Q: The target is an IclR family transcriptional regulator domain-containing protein from Streptomyces, and the binder is a 65-residue minibinder. What is the most distinctive residue of the site? The sequences come first.
Target: MSKIGGRLPLHCSGVGKVLLAHAGPELTEQVIAQGLRAYTDRTVTAPVRLRALLAECRETGVAVVRQERTPGVESVATRVINADGEVVAALSVVVSAGSVDLRTVRPAVIASGLAVSRRLGWRPSAGVR
Starting binder: RLFGKDYNAKVIIDNSDEDDEGEPYVIFQLDNPEAGISIQLVVLKKNLKDEEKFISLLKEAAEYI

Folding the sequences together gives this model.
């Protein structure tokens, strides 16, 4: 049994999408080639749609996931960047669906990710690799 | 704020078993069950030098939530 990205399903979790979006196109195509398992009726299983979401994540640094892995679970995830501009981690807030408005959570998660990245030595001028 | 001053940090180590061929991760997590939220920091093991540092980073991140 082959695993990519450890035990986290990369295509349908917020942290997984952030990590996958920044790991290069070869990993994306490997994940697609293995098949995009449907965990719920909301899981993104179309490769074109996944590629579009990953491209958006590279632009914004954020992935929002609503019940794609687990019914009743939602998350907002953001990238964590080291001094060299490499994405080395993902930071997320995981909520019960409907418990909080994700529109208010999203900017807080982004701010948290920037703060952690600054503590790792990242400066905005270094960009994101 | 969704996370108050009193919460428990947990170290959850996924991808530590011997049959994991992917890139291993460590998950640091704080829970607030009253609010129904958790905050997770997923760190690639190759970048993990000091677990206490990442627990401290997670607690700092929670101040923004």
């Amino acid at each position: 049994m082959s695993k990519i990205g450890g035990r986290l399903p990369l295509h349908c979790s917020g942290v997984g999408k952030v990590l996958l979006a920044h790991a290069g196109p070869e990993l994306t195509e490997q994940v697609i080639a293995q098949g995009l398992r449907a965990y719920t009726d909301r899981t993104v299983t179309a490769p074109v749609r996944l590629r579009a979401l990953l491209a958006e994540c590279r632009e914004t640094g954020v992935a929002v996931v609503r019940q794609e892995r687990t019914p009743g679970v939602e998350s907002v995830a953001t990238r964590v960047i080291n001094a060299d501009g490499e994405v080395v981690a993902a930071l997320s807030v995981v909520v019960s669906a409907g418990s909080v408005d994700l529109r208010t959570v999203r900017p807080a998660v982004i701010a948290s990710g920037l703060a952690v990245s600054r503590r790792l030595g990242w400066r905005p001028s270094a960009g994101v690799r | 704020r969704l996370f108050g001053k009193d919460y428990n940090a947990k170290v959850i180590i996924d991808n530590s078993d011997e049959d994991d061929e992917g890139e291993p991760y460590v998950i640091f997590q704080l829970d607030n069950p009253e609010a129904g939220i958790s905050i997770q920091l997923v760190v690639l093991k190759k970048n993990l030098k000091d677990e206490e540092k990442f627990i401290s980073l997670l607690k700092e991140a929670a101040e923004y939530i």

A: It is R7, an arginine in a loop near the start of the target. It offers a positive charge beside a largely greasy surface: the target strand from V88 to S96, and helices carrying L19, L27, V116 and L120. In the starting design, the binder's D17 forms a salt bridge with R7. The binder's third strand, G36 to L44, pairs with the target strand, while its helix places L57, E60, A61 and Y64 against the target's helices. Every pose and every ranking here comes from computer modelling, not from an experiment, so real binding remains unknown.

Q: Trial 1 makes the change E21D in a binder loop. How does it compare with the starting design, the first baseline?

A: There is no clear predicted gain or loss, and the baseline stays. Neither E21 nor D21 has a steady contact with the target. The change keeps the negative charge and shortens the side chain, which probably matters little where nothing is touched. Elsewhere, D17 loses its salt bridge with the target's R7.

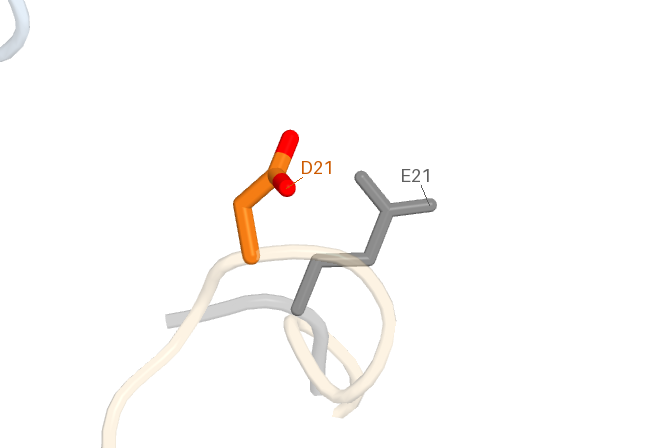
Close-up of E21D, with the old side chain gray, the new one orange and any target residues blue; none is close enough to be drawn. Throughout, dashed lines are the polar contacts of just the one model drawn; the discussion ignores those that don't recur across predictions.

Q: Trial 2 makes the change L57R on the binder's helix. What happens?

A: The modelled interface deteriorates, so L57 stays. L57 rests against the target's V116, R119 and L120. R57 still reaches V116 and R119 but loses L120, and it brings a second positive charge close to R119. Repulsion between like charges is a likely reason for the loss.

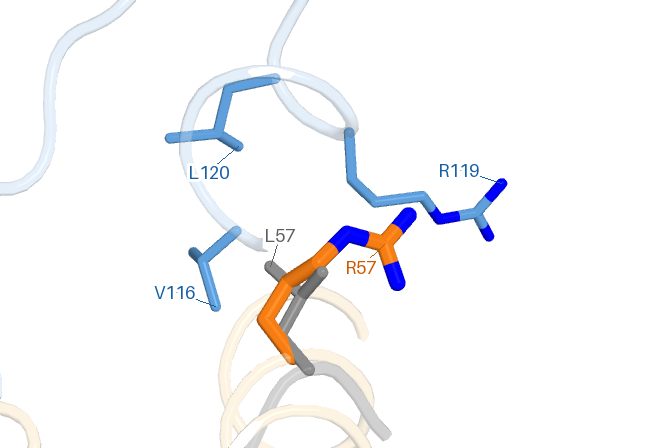
Close-up of L57R with the target's V116, R119 and L120.

Q: Trial 3 makes the change D20S, in the same loop as E21. Does it matter?

A: The two designs come out level by the score, and D20 is kept. D20 only grazes the target's K3 and G6, and S20 only grazes R7. With such faint contact on both sides, losing the charge seems to cost or earn little here.

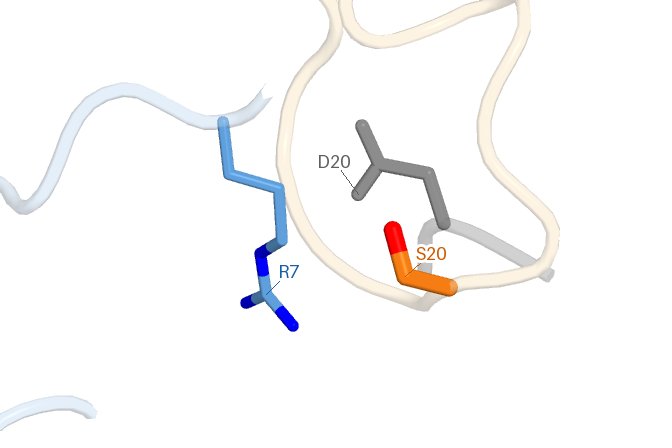
Close-up of D20S with the target's R7.

Q: Trial 4 returns to that position with D20N. What is the prediction?

A: This one is superior by the score, and N20 joins the baseline. The contacts don't explain why: N20 has no steady contact with the target, and D17 loses its salt bridge with R7. The binder's E23 does come to lie against R7. Loss of charge alone is not a sufficient account, since D20S also removes it without a gain.

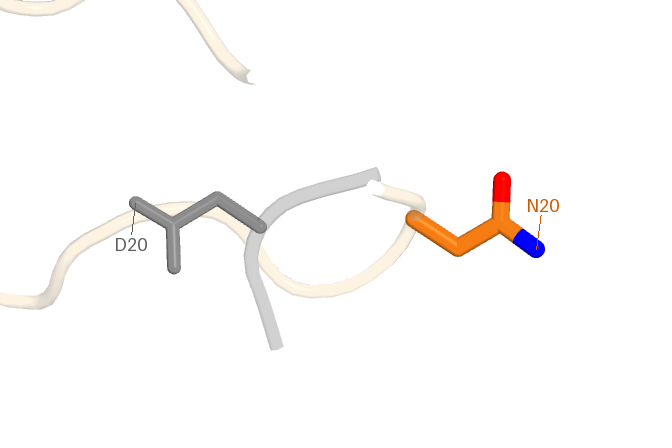
Close-up of D20N, where no target residue is close enough to be drawn.

Q: Trial 5 makes the change L44P, at the end of the binder's third strand. How does it fare?

A: It is predicted to bind about as well as the baseline, which keeps L44. Both L44 and P44 sit against the target's L19, so the greasy contact survives the swap. Other contacts fall away: L2 with V100, E23 with R7, and V42 with L19. The ranking barely registers these losses.

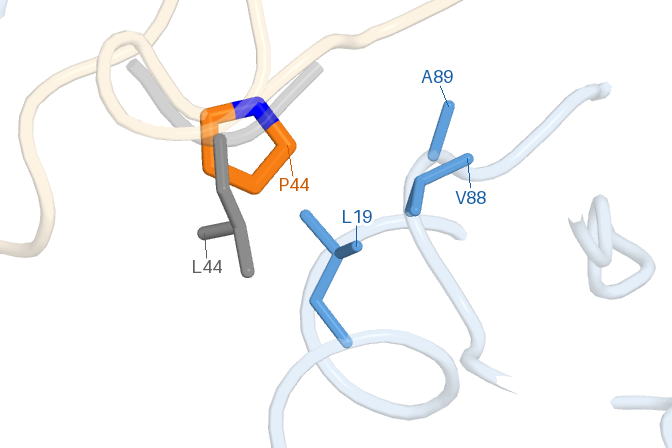
Close-up of L44P with the target's L19, V88 and A89.

Q: Trial 6 makes the change N15L, near the loop that faces R7. What does a greasy residue do there?

A: It is expected to be a weaker binder, and N15 stays. N15 merely brushes the target's R7, and L15 has no steady contact at all. The pose shifts, and both L2 with V100 and E23 with R7 are lost. One plausible reading is that a greasy side chain gains nothing where it finds no greasy partner.

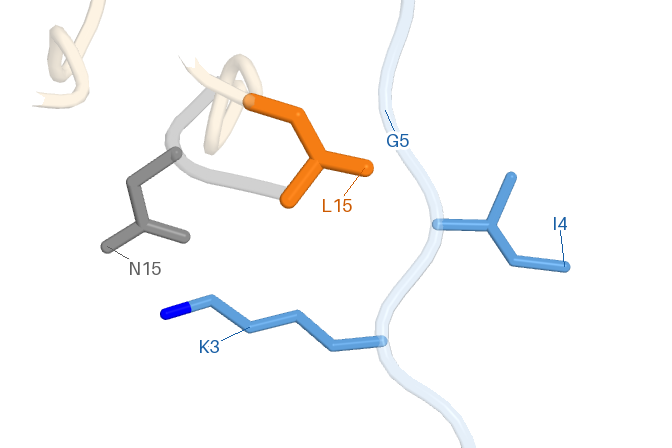
Close-up of N15L with the target's K3, I4 and G5.

Q: Trial 7 makes the change E60F on the helix. Which way does it go?

A: Neither way: the prediction is a near tie, and E60 remains. E60 forms a salt bridge with the target's R119. F60 gives that up but lies against A115 and V116 as well as R119. Greasy contact may roughly repay the lost charge pairing, though E23 also leaves R7 and I65 leaves A108.

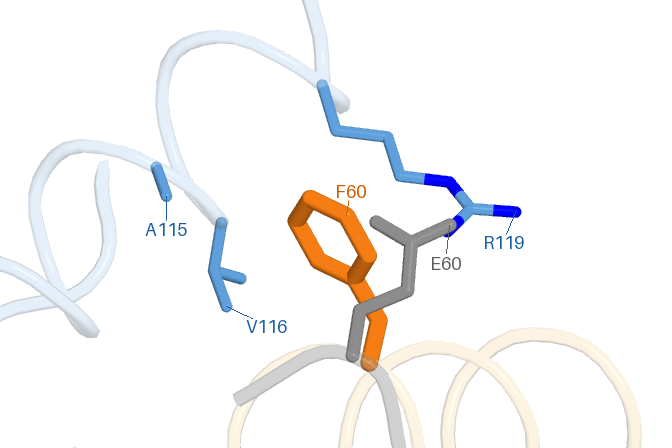
Close-up of E60F with the target's A115, V116 and R119.

Q: Trial 8 makes two changes in one loop, E21G/E23L. What do they do together?

A: Together they are predicted to stabilize the complex, and both are carried forward. E23's side chain hydrogen-bonds to the backbone of the target's G5, G6 and R7. L23 drops those bonds and settles against L10, L19 and L27 instead. A greasy side chain suits that greasy patch, a likely contributor to the gain. G21 makes only light contact around L27 and Q34, and the trial can't divide the credit between the two changes.

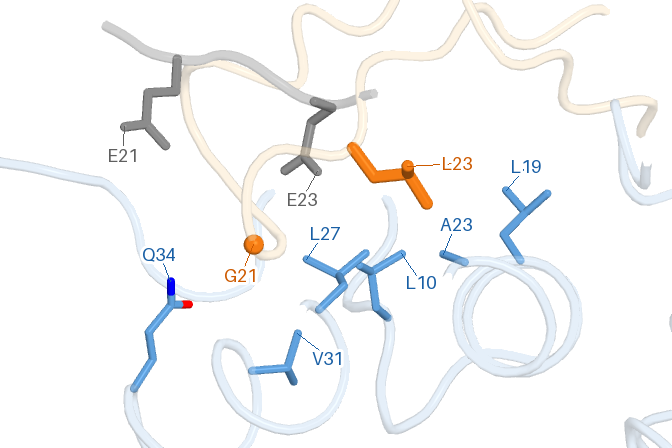
Close-up of E21G/E23L with the target's L10, L19, L27, V31 and Q34 among the residues drawn.

Q: Trial 9 makes the changes D19E/N47F, one in the loop facing R7 and one just after the third strand. Is the pair useful?

A: The pair brings no clear predicted change, so neither is kept. D19 has no steady contact, whereas E19 forms a salt bridge with the target's R7. N47 touches V88, and F47 touches both E86 and V88. Added contacts, then, do not guarantee a better ranking, and the separate effects stay hidden.

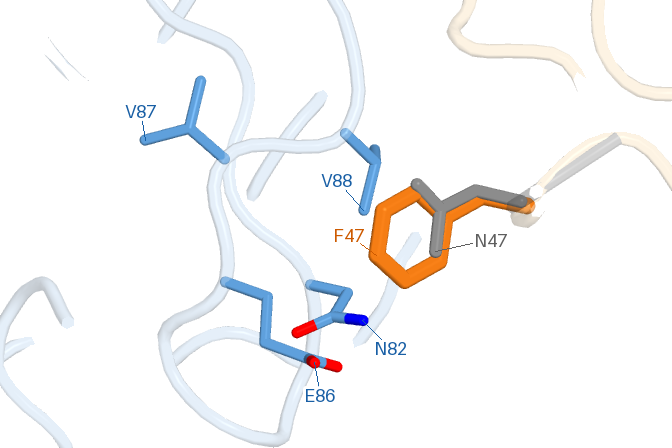
Close-up of N47F with the target's N82, E86, V87 and V88.

Q: Trial 10 tries L44P again, now with G21 and L23 in the baseline. Is the answer the same as before?

A: No, this time the modelled interface improves, and P44 is carried forward. P44 keeps the contact with the target's L19 but gives up L44's contact and backbone pairing with V88. In exchange, N47's side chain hydrogen-bonds to the backbone of V88, S16 meets R7, and K53 meets L120. These new contacts may outweigh the lost pairing; the same change was neutral on the earlier baseline, so its value seems to depend on its surroundings.

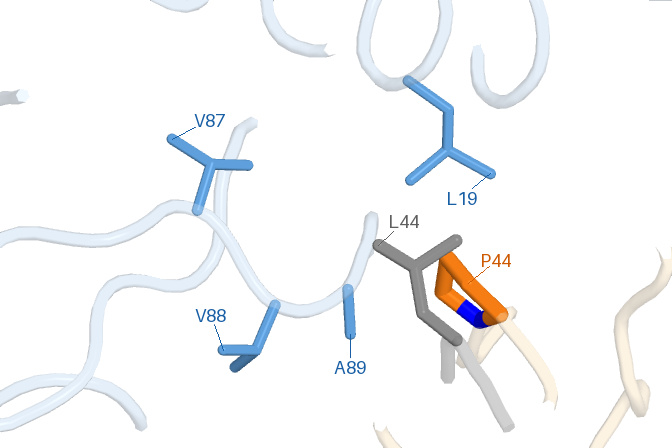
Close-up of L44P with the target's L19, V87, V88 and A89.

Q: Trial 11 makes the changes N20T/V43I, one in the loop and one on the third strand. What is the result?

A: The result is a predicted loss, and both originals stay. N20 lightly touches the target's G5, G6, R7 and L10; T20 grazes only L10 and L27. V43 and I43 both lie against A89. Farther off, D14 loses its salt bridge and backbone hydrogen bond with R7, while D19 gains a salt bridge there. Weaker hold by D14 may contribute, but this pair alone can't assign the blame.

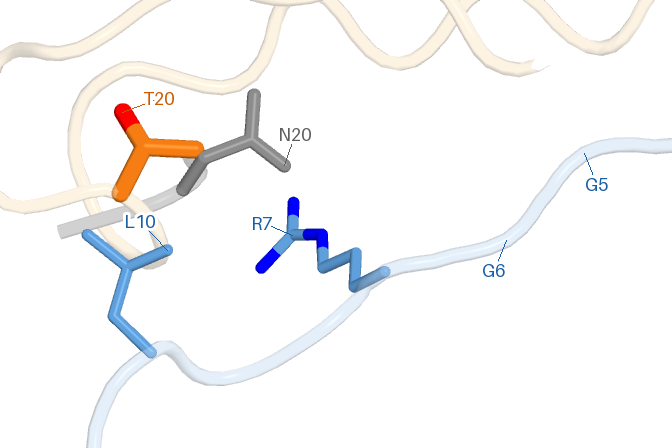
Close-up of N20T with the target's G5, G6, R7 and L10.

Q: Trial 12 makes the change Y64K near the end of the helix. Can a lysine stand in for the tyrosine?

A: Not by this prediction: the complex is destabilized, and Y64 stays. Y64 lies against the target's A111, S112 and A115, while K64 keeps only A115. Swapping a broad aromatic ring for a charged chain probably suits this small, mostly greasy surface poorly. D14 also loses its contacts with R7.

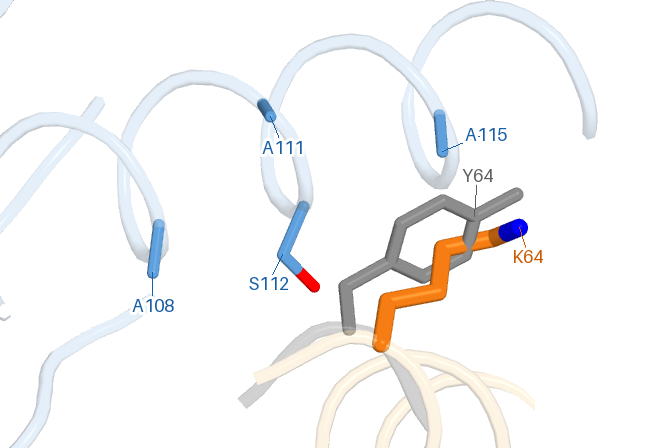
Close-up of Y64K with the target's A108, A111, S112 and A115.

Q: Trial 13 makes the changes G21S/Q40H, one in the loop and one in the middle of the third strand. How do they score?

A: They are inferior by the score, so G21 and Q40 remain. G21's backbone hydrogen bond to the target's Q34 disappears, leaving S21 with only light touches. H40 keeps the strand pairing with S92 and the contact with V94, but loses the extra hydrogen bond that Q40 makes to S92. Fewer polar links could explain the drop, with D14 also letting go of R7. The two changes can't be told apart.

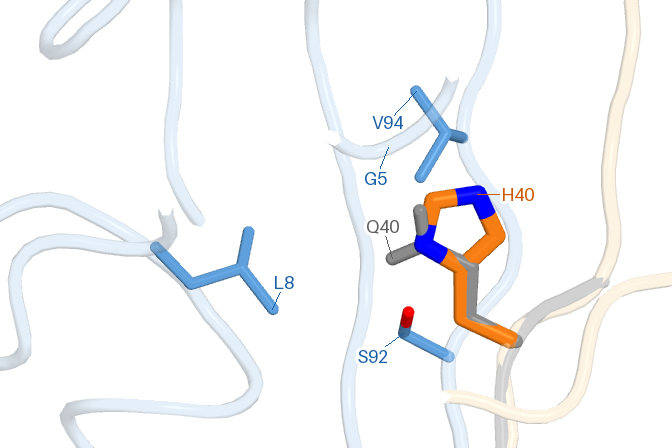
Close-up of Q40H with the target's G5, L8, S92 and V94.

Q: Trial 14 makes the change E18A in the loop near R7. Is the acid needed?

A: Apparently not much, since the ranking hardly moves; E18 stays in the baseline all the same. E18 lies against the target's K3, and A18 has no steady contact. Losing one negative charge near a lysine seems tolerable here, perhaps because the neighbouring contacts are not reported as lost.

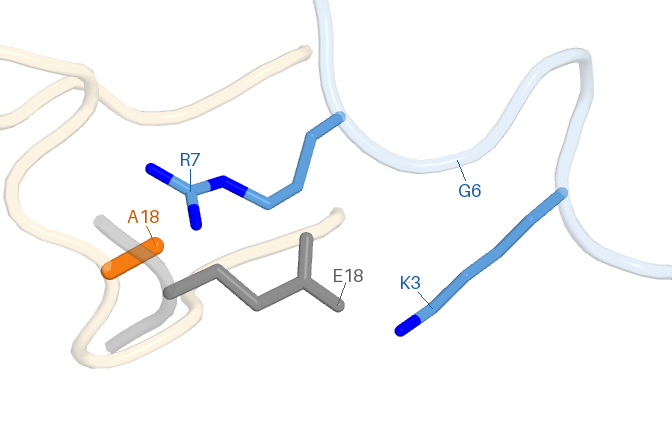
Close-up of E18A with the target's K3, G6 and R7.

Q: Trial 15 makes the change D19E on its own. What does the longer acid do?

A: It is expected to make a weaker binder, and D19 stays. E19 reaches the target's R7 and forms a salt bridge that D19 lacks. Yet D14 loses its own salt bridge, backbone hydrogen bond and side-chain contact with R7. The likely lesson is that one acid replaces another at the same arginine, with no net benefit.

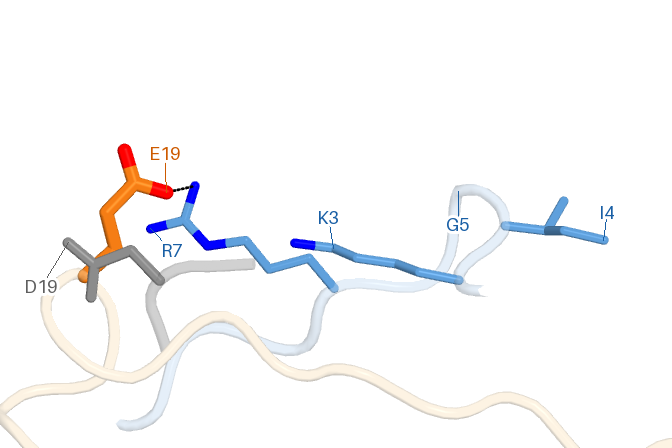
Close-up of D19E with the target's K3, I4, G5 and R7.

Q: Trial 16 makes the change N20T by itself. Does that clarify the earlier pair?

A: Partly: N20T alone already gives a predicted loss, so N20 stays. T20 touches only L10, and lightly, where N20 also brushes G5, G6 and R7. D14 again loses its hold on R7, though D19 moves against that arginine. Threonine's smaller polar group may serve this polar stretch less well. The separate effect of V43I is still unknown.

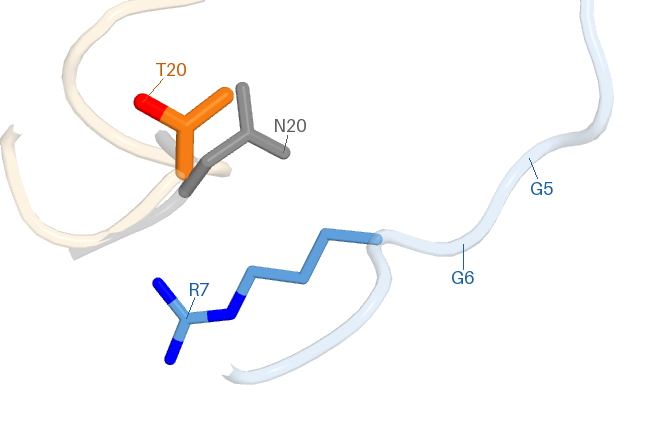
Close-up of N20T with the target's G5, G6 and R7.

Q: Trial 17 makes the changes D19E/I27T, in the loop and on the binder's second strand. What follows?

A: The modelled interface deteriorates, and D19 and I27 are kept. I27 sits against the target's R7 and L8, while T27 has no steady contact. E19 only skims R7 this time. The backbone hydrogen bonds from D14 and Y25 to R7 are lost too. A smaller, more polar residue at 27 may well hurt, but D19E is already unfavorable alone, so the share due to I27T is uncertain.

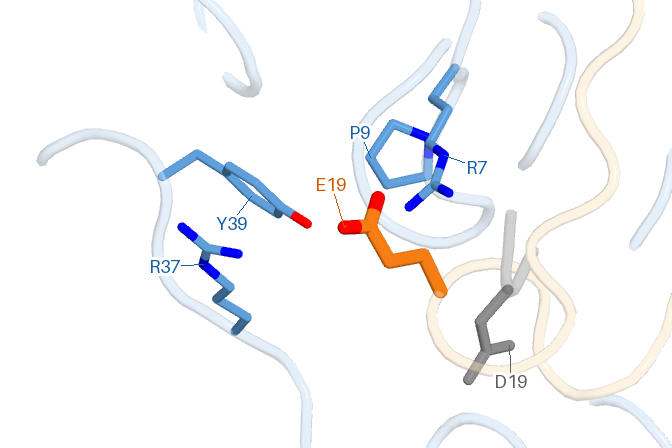
Close-up of D19E with the target's R7, P9, R37 and Y39.

Q: Trial 18 makes the change I27P at that same strand position. Does proline fare any differently?

A: It does not escape a loss: the complex is predicted to be destabilized, and I27 stays. P27 slips away from R7 and L8 and only grazes G5 and G6. E18 moves against R7, but D14's contacts there vanish. Losing the larger greasy side chain's contacts is a reasonable explanation, consistent with the threonine result.

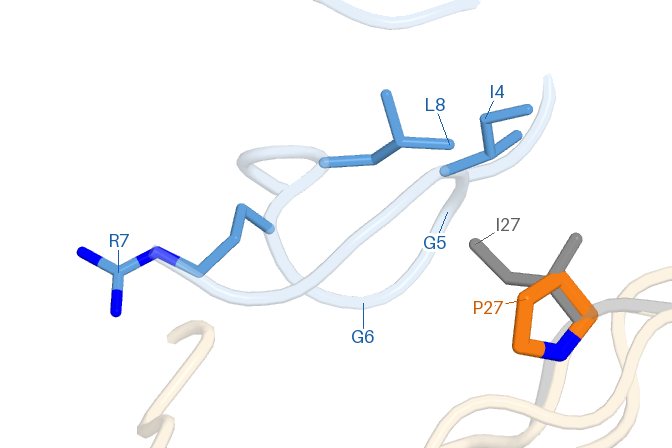
Close-up of I27P with the target's I4, G5, G6, R7 and L8.

Q: Trial 19 makes the change L2Q, near the start of the binder. What is the outcome?

A: Q2 is inferior by the score, and L2 remains. L2 lies against the target's V105, a greasy pairing, whereas Q2 has no steady contact. A polar side chain probably has little to offer that valine. D14's contacts with R7 are lost here as well.

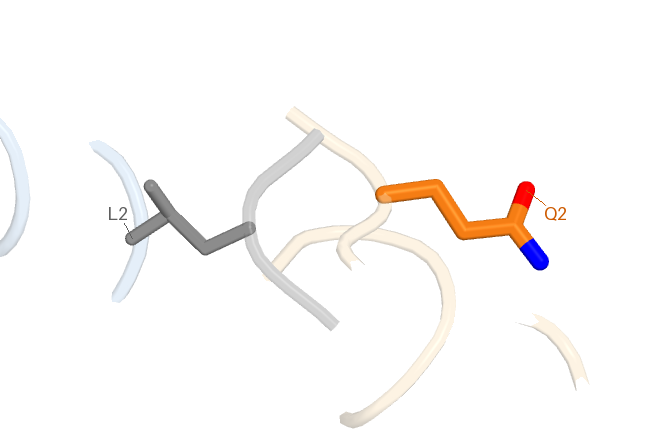
Close-up of L2Q, where no target residue is close enough to be drawn.

Q: Which design does this leave as the best?

A: The baseline from trial 10 is the overall best, carrying D20N, E21G, E23L and L44P. It ranks far better than the starting design, and its modelled interface is a confident one.
Final binder: RLFGKDYNAKVIIDNSDEDNGGLPYVIFQLDNPEAGISIQLVVPKKNLKDEEKFISLLKEAAEYI

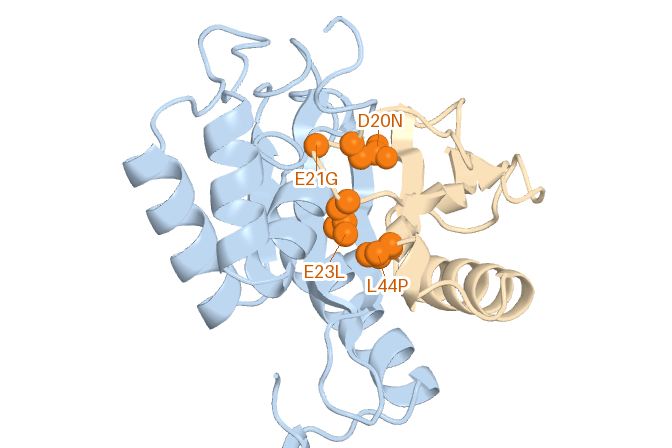
The whole final complex, target pale blue and binder pale orange, with side chains that differ from the start shown as orange spheres.

Q: What, then, does this target want from a binder?

A: Around the target's R7, the predictions favor an acid at 14, supported by backbone hydrogen bonds from 14 and 25. D14 itself is never varied, but most of the losing changes made on the final baseline cost it some or all of its hold on R7. More acid is not automatically better: D19E adds a salt bridge yet loses alone. Position 27 favors greasy isoleucine over proline, and probably over threonine.

The greasy patch of L10, L19 and L27 favors leucine at 23, next to glycine at 21, though those two arrive together. Position 20 favors asparagine over aspartate, serine or threonine, for reasons the contacts leave mostly open. Proline at 44 helps only once G21 and L23 are present.

Along the target strand, backbone pairing from S38, Q40 and V42 carries the middle of the interface. Glutamine at 40 adds a side-chain bond to S92; histidine loses it, in a trial that also changes G21. On the helix, keep 57 greasy against V116 and L120 and avoid a positive charge beside R119. An acid at 60 suits R119, though phenylalanine ranks about level. Position 64 favors tyrosine over lysine against A111, S112 and A115. At the edge, position 2 favors leucine over glutamine beside V105, while 18 looks tolerant. These are preferences of the models, and only experiments can show whether the design binds.